Side-chain substitutions in a minibinder against a PadR-family regulator

A tyrosine projects from a helix of the target, a PadR-family DNA-binding transcriptional regulator from Bacillota, into the middle of the site that a 65-residue minibinder is modelled to occupy. All structures and binding effects described here are computed, and none has been measured.

Target sequence: MRDNVSSGALTETSLLILLSLFKELHGYGIKQLVEEKTQGRVILGMGTLYGAINNMEQKSWIKQSSKDGNRINYLITEAGKAQVLREEERLREVISLIEELKEDHYEKN

Starting binder sequence: DEEEELEALLMPEYRKIGKDMFEEMLRENEEDENYESYDDNRDAFIEEVAEELLQAYKKARKAKQ

This is the structural model for those sequences.
């Protein structure tokens, strides 16, 4: 995946995985929570999920928090939370711009 | 208990499938800058694929009952 480092944007998948990990979860648990919270719109394949997990671990956005046999649980770090907050701010700015430009267009009638 | 016996019978085969899928994921990502770290999650990947397959089988079996 090519990220958009200059803008700081997260992919939707990255944001959803990070949000899932405000609580400790293992990989399948992340998949289930994302599917549930998006009402089936986003269904993560295991390869996509673990590719994202691998990359987020390398960025220190998430960490392994415990292990139960072969099952690894993950948890968001303070660095990961900072990325979520940065993305939230970016999205609010985009929404504000959408509303401003839509209203200027319609109200100039 | 019957559920535990079913899991014990199926999971070794599902883990073989998970291993094959992991190796395919590695081949598909051999040029990823983080390629060497993929193996850190090998066992977790295999187990989670096997769990997904088990849950799909259980759903299919229950729907037929």
């Amino acid at each position: 995946m090519r990220d958009n480092v200059s803008s700081g944007a997260l992919t939707e998948t990255s944001l959803l995985i990070l949000l899932s990990l405000f609580k400790e979860l293992h990989g399948y648990g992340i998949k289930q929570l994302v599917e549930e919270k998006t009402q089936g719109r986003v269904i993560l394949g295991m390869g996509t999920l673990y590719g994202a997990i691998n990359n987020m671990e390398q960025k220190s956005w998430i960490k392994q928090s415990s292990k139960d046999g072969n099952r690894i649980n993950y948890l968001i770090t303070e660095a990961g939370k900072a990325q979520v907050l940065r993305e939230e701010e970016r999205l609010r700015e985009v929404i504000s711009l959408i509303e401003e430009l839509k209203e200027d267009h319609y109200e100039k009638n | 208990d019957e559920e535990e016996e079913l899991e014990a019978l199926l999971m070794p085969e599902y883990r073989k499938i998970g291993k094959d899928m992991f190796e395919e994921m590695l081949r598909e990502n051999e040029e990823d800058e983080n390629y060497e770290s993929y193996d850190d999650n090998r066992d977790a990947f295999i187990e989670e694929v096997a769990e997904e397959l088990l849950q799909a089988y259980k759903k299919a079996r229950k729907a037929k009952q």

That tyrosine is target Tyr50. The binder's second helix lies across it, reaching from target Asn54 and Gln58 at one end to Tyr28 and Lys31 at the other, while the first helix and the connecting loop add further contacts. Each variant is built from, and compared with, the best design so far, called the incumbent.

For this binder, Tyr38→Leu and Glu48→Asp together are predicted to help binding greatly. Both lie in the second helix. Binder Tyr38 rests against target Gly51 and Asn54, whereas the leucine has no persistent partner in this model. At position 48, the glutamate hydrogen-bonds to target His26 and the Tyr28 backbone and forms a salt bridge with Arg71. The shorter aspartate bonds to the target backbone at Gly27 and Tyr28 and to Tyr50, while binder Glu51 takes over His26. A short carboxylate may fit this spot more neatly, but neither substitution can be credited alone. Both are carried forward.

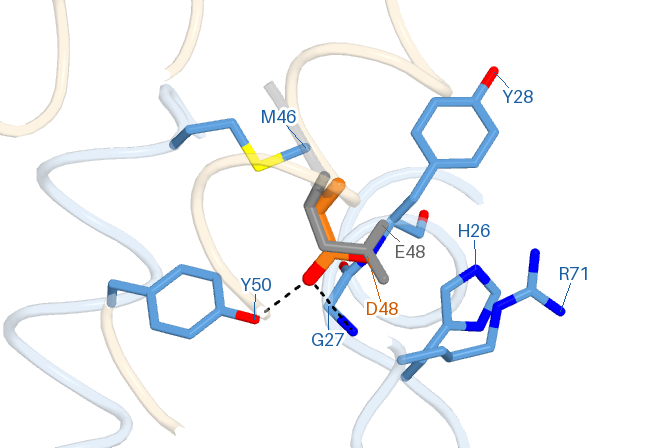
Glu48→Asp, with the old side chain in gray, the new one in orange, and target His26, Gly27, Tyr28, Met46, Tyr50 and Arg71 in blue. In every panel, a dashed line is a polar contact in that particular model; a bond that most other predictions lack is treated as absent in the text.

Asp40→Lys leaves the binder's predicted hold on the target about as it was. In the second helix, the aspartate only grazes target Ile72, and the lysine makes no lasting contact. The charge reversal probably falls too far outside the interface to matter, and the incumbent stands.

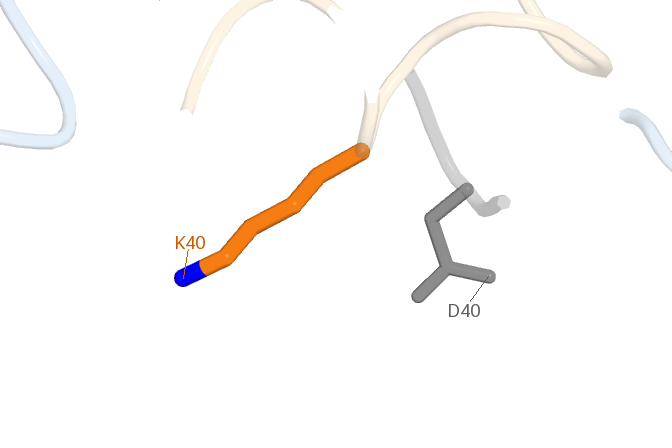
Asp40→Lys, with the old binder laid onto the new pose and no target residue near enough to be drawn.

In the Asn41→Tyr variant, modelled recognition of the target is better. The incumbent's asparagine, in the second helix, only brushes the surrounding target residues. The tyrosine packs against target Tyr50, Ile53, Asn54 and Tyr74 and hydrogen-bonds to Glu57. Its ring appears to fill a hollow that asparagine leaves open, while its hydroxyl suits the acidic edge. The substitution is kept.

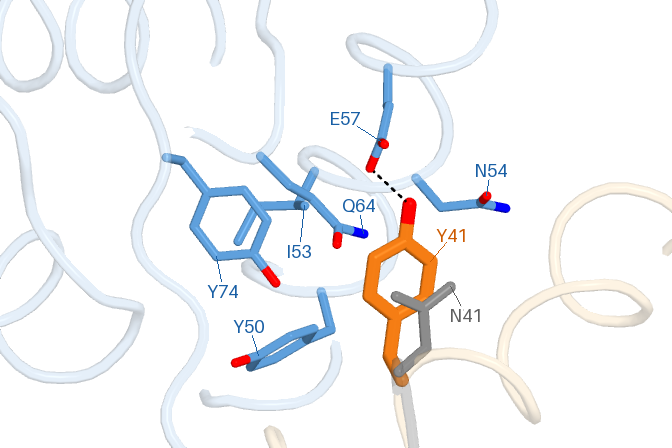
Asn41→Tyr among target Tyr50, Ile53, Asn54, Glu57, Gln64 and Tyr74.

Glu52→Trp amounts to a predicted improvement. Farther along the second helix, both side chains lie against target Tyr28, Lys31 and Met46, but only glutamate forms a salt bridge with Lys31. Covering the aromatic ring and the lysine's hydrocarbon stem with a nonpolar group is plausibly worth more than that charge pair. Elsewhere, binder Asn34 gains contacts with target Asn55 and Gln58, while binder Leu38 and Ala44 leave Tyr50 and binder Asp48 loses its bond to the Tyr28 backbone. Trp52 joins the incumbent.

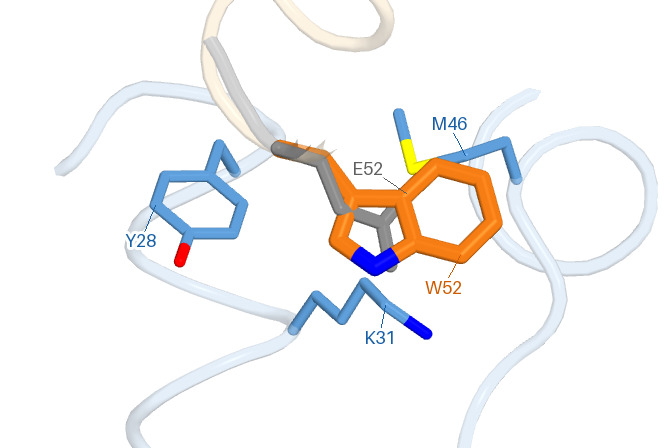
Glu52→Trp beside target Tyr28, Lys31 and Met46.

Ala44→Arg is expected to hinder binding severely. The alanine, in the second helix, sits against target Ile72. Arginine retains that contact, reaches target Tyr50, forms a salt bridge with Glu57 and hydrogen-bonds to Tyr74, all of which looks favorable. However, binder Tyr41 loses its packing against Tyr74. The long, charged side chain may crowd a site that Tyr41 already serves, although the contacts alone do not explain so large a loss. Alanine stays.

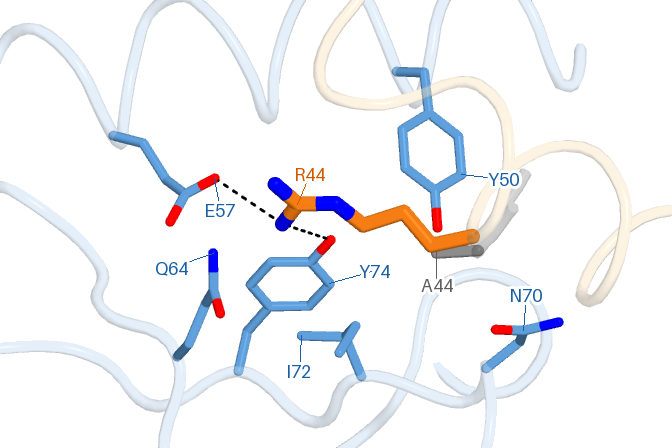
Ala44→Arg with target Tyr50, Glu57, Gln64, Asn70, Ile72 and Tyr74.

Asn29→Arg makes the computed hold on the target tighter than the incumbent's. From the first helix, asparagine makes no steady contact, whereas arginine hydrogen-bonds to the backbone of target Gly47 and lies against Gly51. Glycines leave the main chain of a helix accessible, which probably suits a long hydrogen-bond donor. Arg29 is carried forward.

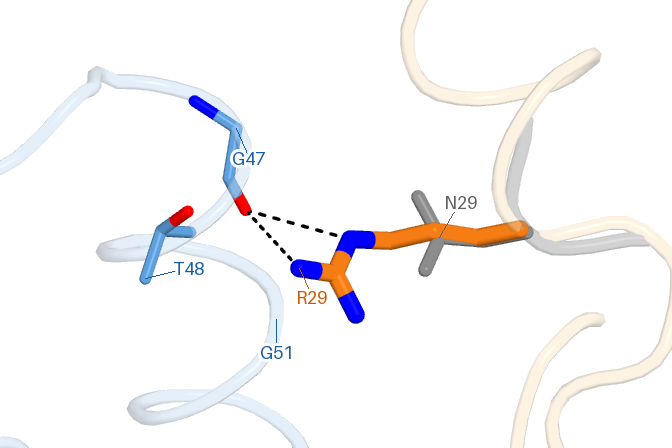
Asn29→Arg near target Gly47, Thr48 and Gly51.

With Asp43→Leu, predicted recognition of the target is essentially intact. Either residue at this second-helix position touches Asn70 in a target loop, which suggests that the contact does not depend on charge. The incumbent is unchanged.

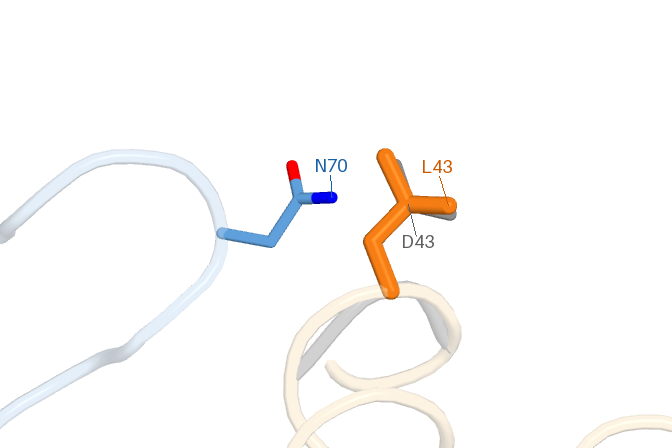
Asp43→Leu next to target Asn70.

The pairing of Asp43→Ala with Asp48→Pro is a large predicted setback. In the incumbent, binder Asp43 touches target Asn70, and binder Asp48 hydrogen-bonds to the Gly27 backbone and to Tyr50. The variant cannot be placed reliably on the target, so its contacts are unknown. Proline is the likelier cause, since it removes the carboxylate and tends to disrupt a helix, while position 43 has already tolerated leucine. The pair does not isolate that effect, and neither substitution is kept.

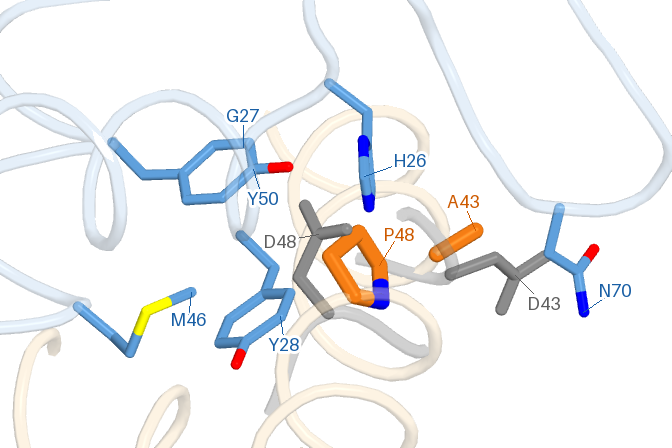
Asp43→Ala and Asp48→Pro, laid onto the earlier design's pose, with target His26, Gly27, Tyr28, Met46, Tyr50 and Asn70.

For this binder, Glu51→Val greatly hinders predicted binding. The glutamate, in the second helix, hydrogen-bonds to target His26, rests against Tyr28 and forms a salt bridge with Arg71. Valine still touches Tyr28 and Arg71 but can make neither polar interaction, which probably accounts for much of the loss. Binder Asp48 pairs with Arg71 instead and loses its packing on Tyr50, and binder Asn34 loses contacts with target Asn54 and Gln58. The incumbent keeps its glutamate.

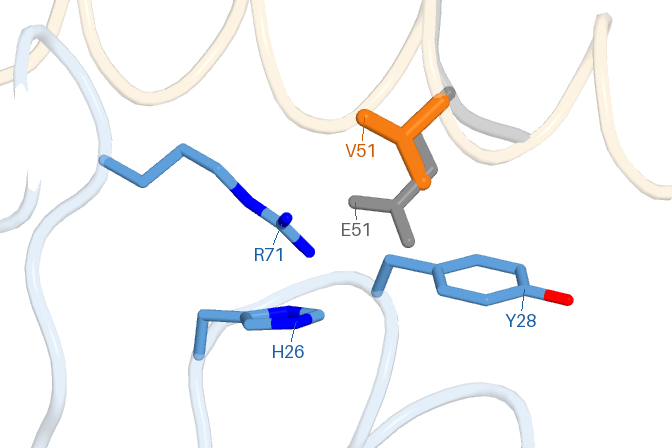
Glu51→Val beside target His26, Tyr28 and Arg71.

Phe45→Leu leaves the modelled hold looser. From the middle of the second helix, phenylalanine spans target Met46 and Tyr50. Leucine reaches only Tyr50, and binder Met21 also parts from Met46. Although binder Ala44 and Asp48 pick up contacts on this patch, the smaller side chain seems to cover it less well than the ring. The variant is set aside.

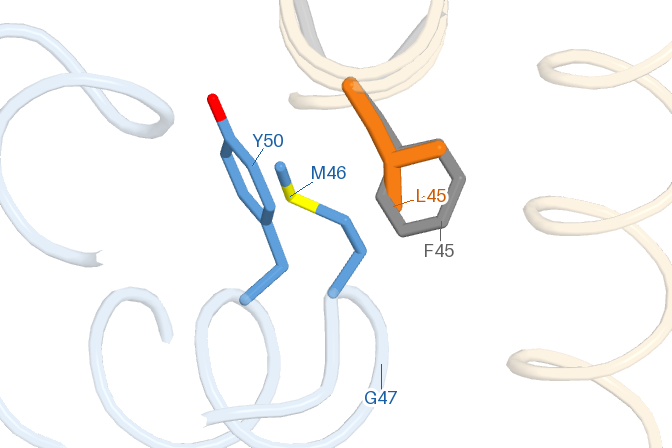
Phe45→Leu with target Met46, Gly47 and Tyr50.

In the Trp52→Leu variant, recognition is predicted to be much the same. Leucine preserves the packing against target Tyr28 and Lys31 while giving up Met46. This suggests that tryptophan's advantage over glutamate comes from nonpolar character more than from its size or aromatic rings. Trp52 remains in the incumbent.

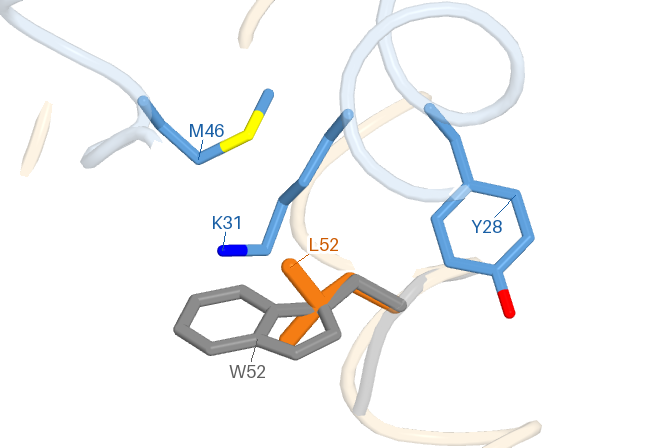
Trp52→Leu beside target Tyr28, Lys31 and Met46.

Asp43→Ser is computed to be a neutral change. Serine touches target Asn70, as aspartate and leucine do. With acidic, nonpolar and small polar residues faring alike, this position appears to contribute little specificity, and the incumbent stands.

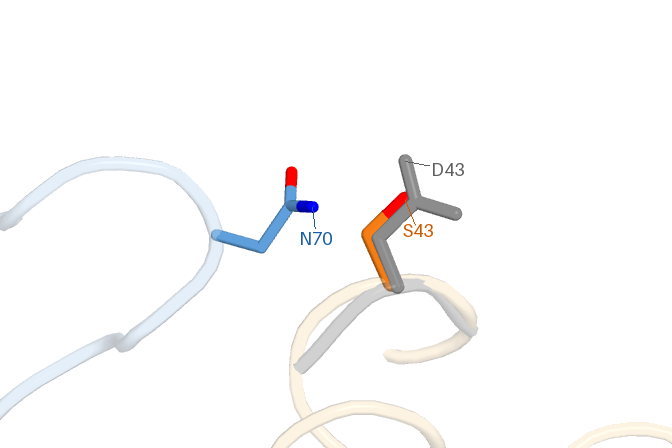
Asp43→Ser next to target Asn70.

Leu38→Gln is predicted to hinder binding markedly. In the present incumbent, the leucine rests against target Asn54, whereas glutamine only skims Tyr50, Gly51 and Asn54. Binder Asn34, in the loop, loses its backbone hydrogen bond to Asn54 and its contact with Gln58, and binder Met21 leaves target Met46. Leucine may therefore help to seat the neighboring parts of the binder, a larger role than its direct contact implies. It is retained.

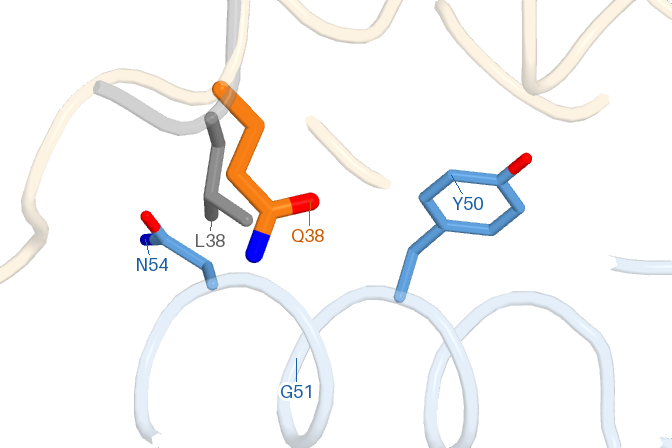
Leu38→Gln near target Tyr50, Gly51 and Asn54.

Glu51→Ser leaves the expected hold far looser than the incumbent's. Serine hydrogen-bonds to target Arg71, but the salt bridge and the contacts with His26 and Tyr28 disappear. Farther away, binder Arg29 and Asn34 lose their hydrogen bonds to target Gly47 and Asn54, respectively. Taken with the valine variant, this implies that the position needs glutamate's reach and charge, and that polarity alone is insufficient. The substitution is dropped.

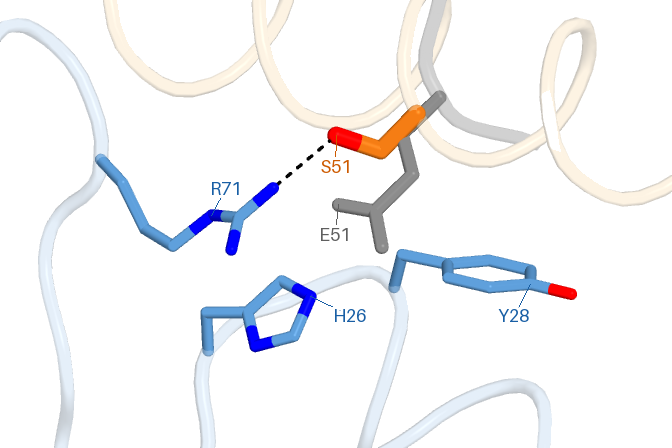
Glu51→Ser beside target His26, Tyr28 and Arg71.

In the Phe45→Ile variant, computed recognition is far poorer. Like leucine, isoleucine keeps target Tyr50 but loses Met46, as does binder Met21. Here the hydrogen bonds from binder Arg29 to target Gly47 and from binder Asn34 to target Asn54 also go, despite new contacts by binder Leu38, Tyr41 and Asp48. Neither aliphatic residue appears to replace the ring, and isoleucine's branching close to the backbone may fit the helix less well. Phenylalanine stays.

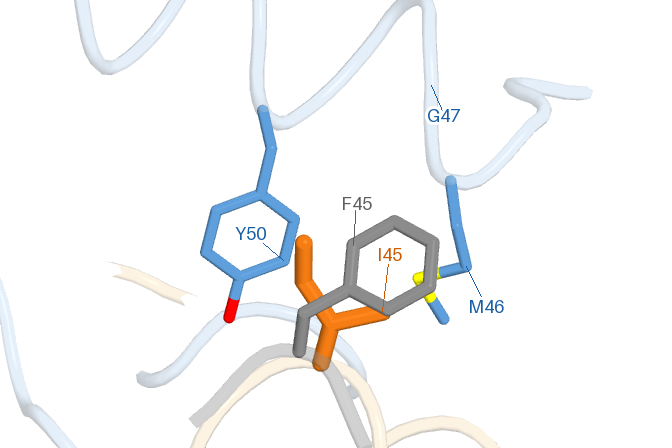
Phe45→Ile with target Met46, Gly47 and Tyr50.

Tyr41→Met represents a large setback in predicted binding. Methionine still packs against target Tyr50, Ile53 and Asn54, but lacks the contact with Tyr74 and the hydrogen bond to Glu57. Binder Met21 again loses target Met46. As with asparagine, the likely shortcoming is that the side chain cannot both fill the hollow and bond to its polar edge. The incumbent is retained.

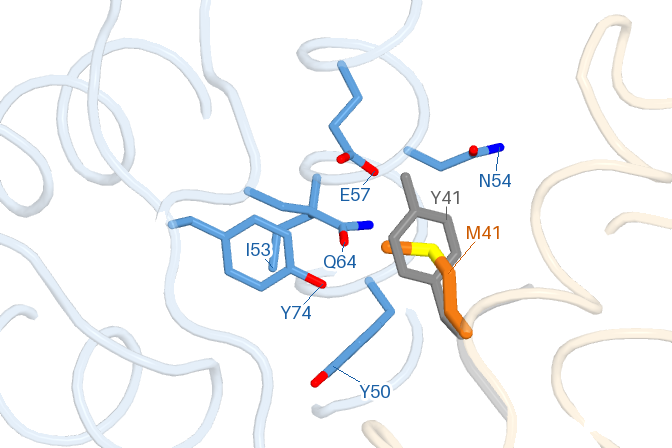
Tyr41→Met among target Tyr50, Ile53, Asn54, Glu57, Gln64 and Tyr74.

The best design overall carries Asn29→Arg, Tyr38→Leu, Asn41→Tyr, Glu48→Asp and Glu52→Trp. It is predicted to bind far better than the starting design, and its interface is modelled with confidence.

Final binder sequence: DEEEELEALLMPEYRKIGKDMFEEMLREREEDENYESLDDYRDAFIEDVAEWLLQAYKKARKAKQ

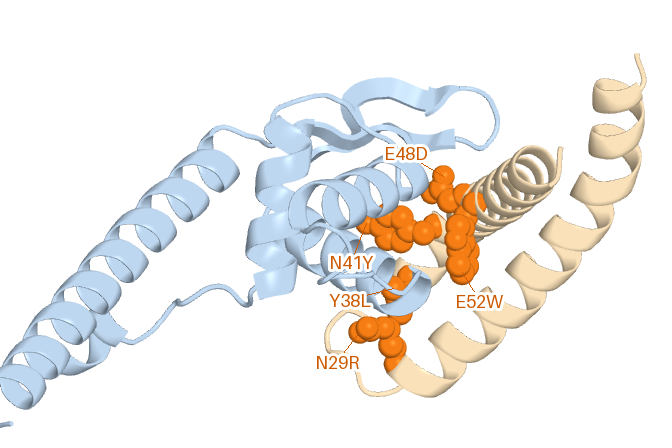
The whole final complex, with the target in pale blue, the binder in pale orange, and the side chains that differ from the start as orange spheres.

The predictions favor a binder whose second helix surrounds target Tyr50 with aromatic side chains: a tyrosine at position 41 that also reaches target Glu57 and Tyr74, and a phenylalanine at 45 that extends to target Met46. They favor glutamate at binder position 51 to engage target His26 and Arg71, and a nonpolar residue at 52, either tryptophan or leucine, over target Tyr28 and Lys31. Leucine at 38 and aspartate at 48 are favored as a pair, the aspartate bonding to the target backbone at Gly27, and arginine at 29 adds a link from the first helix to the backbone of target Gly47. Binder positions 40 and 43 tolerate the single substitutions tried. The models disfavor arginine in place of the small Ala44, glutamine at 38, short uncharged residues at 51, the loss of either ring at 41 or 45 and, most probably, proline at 48.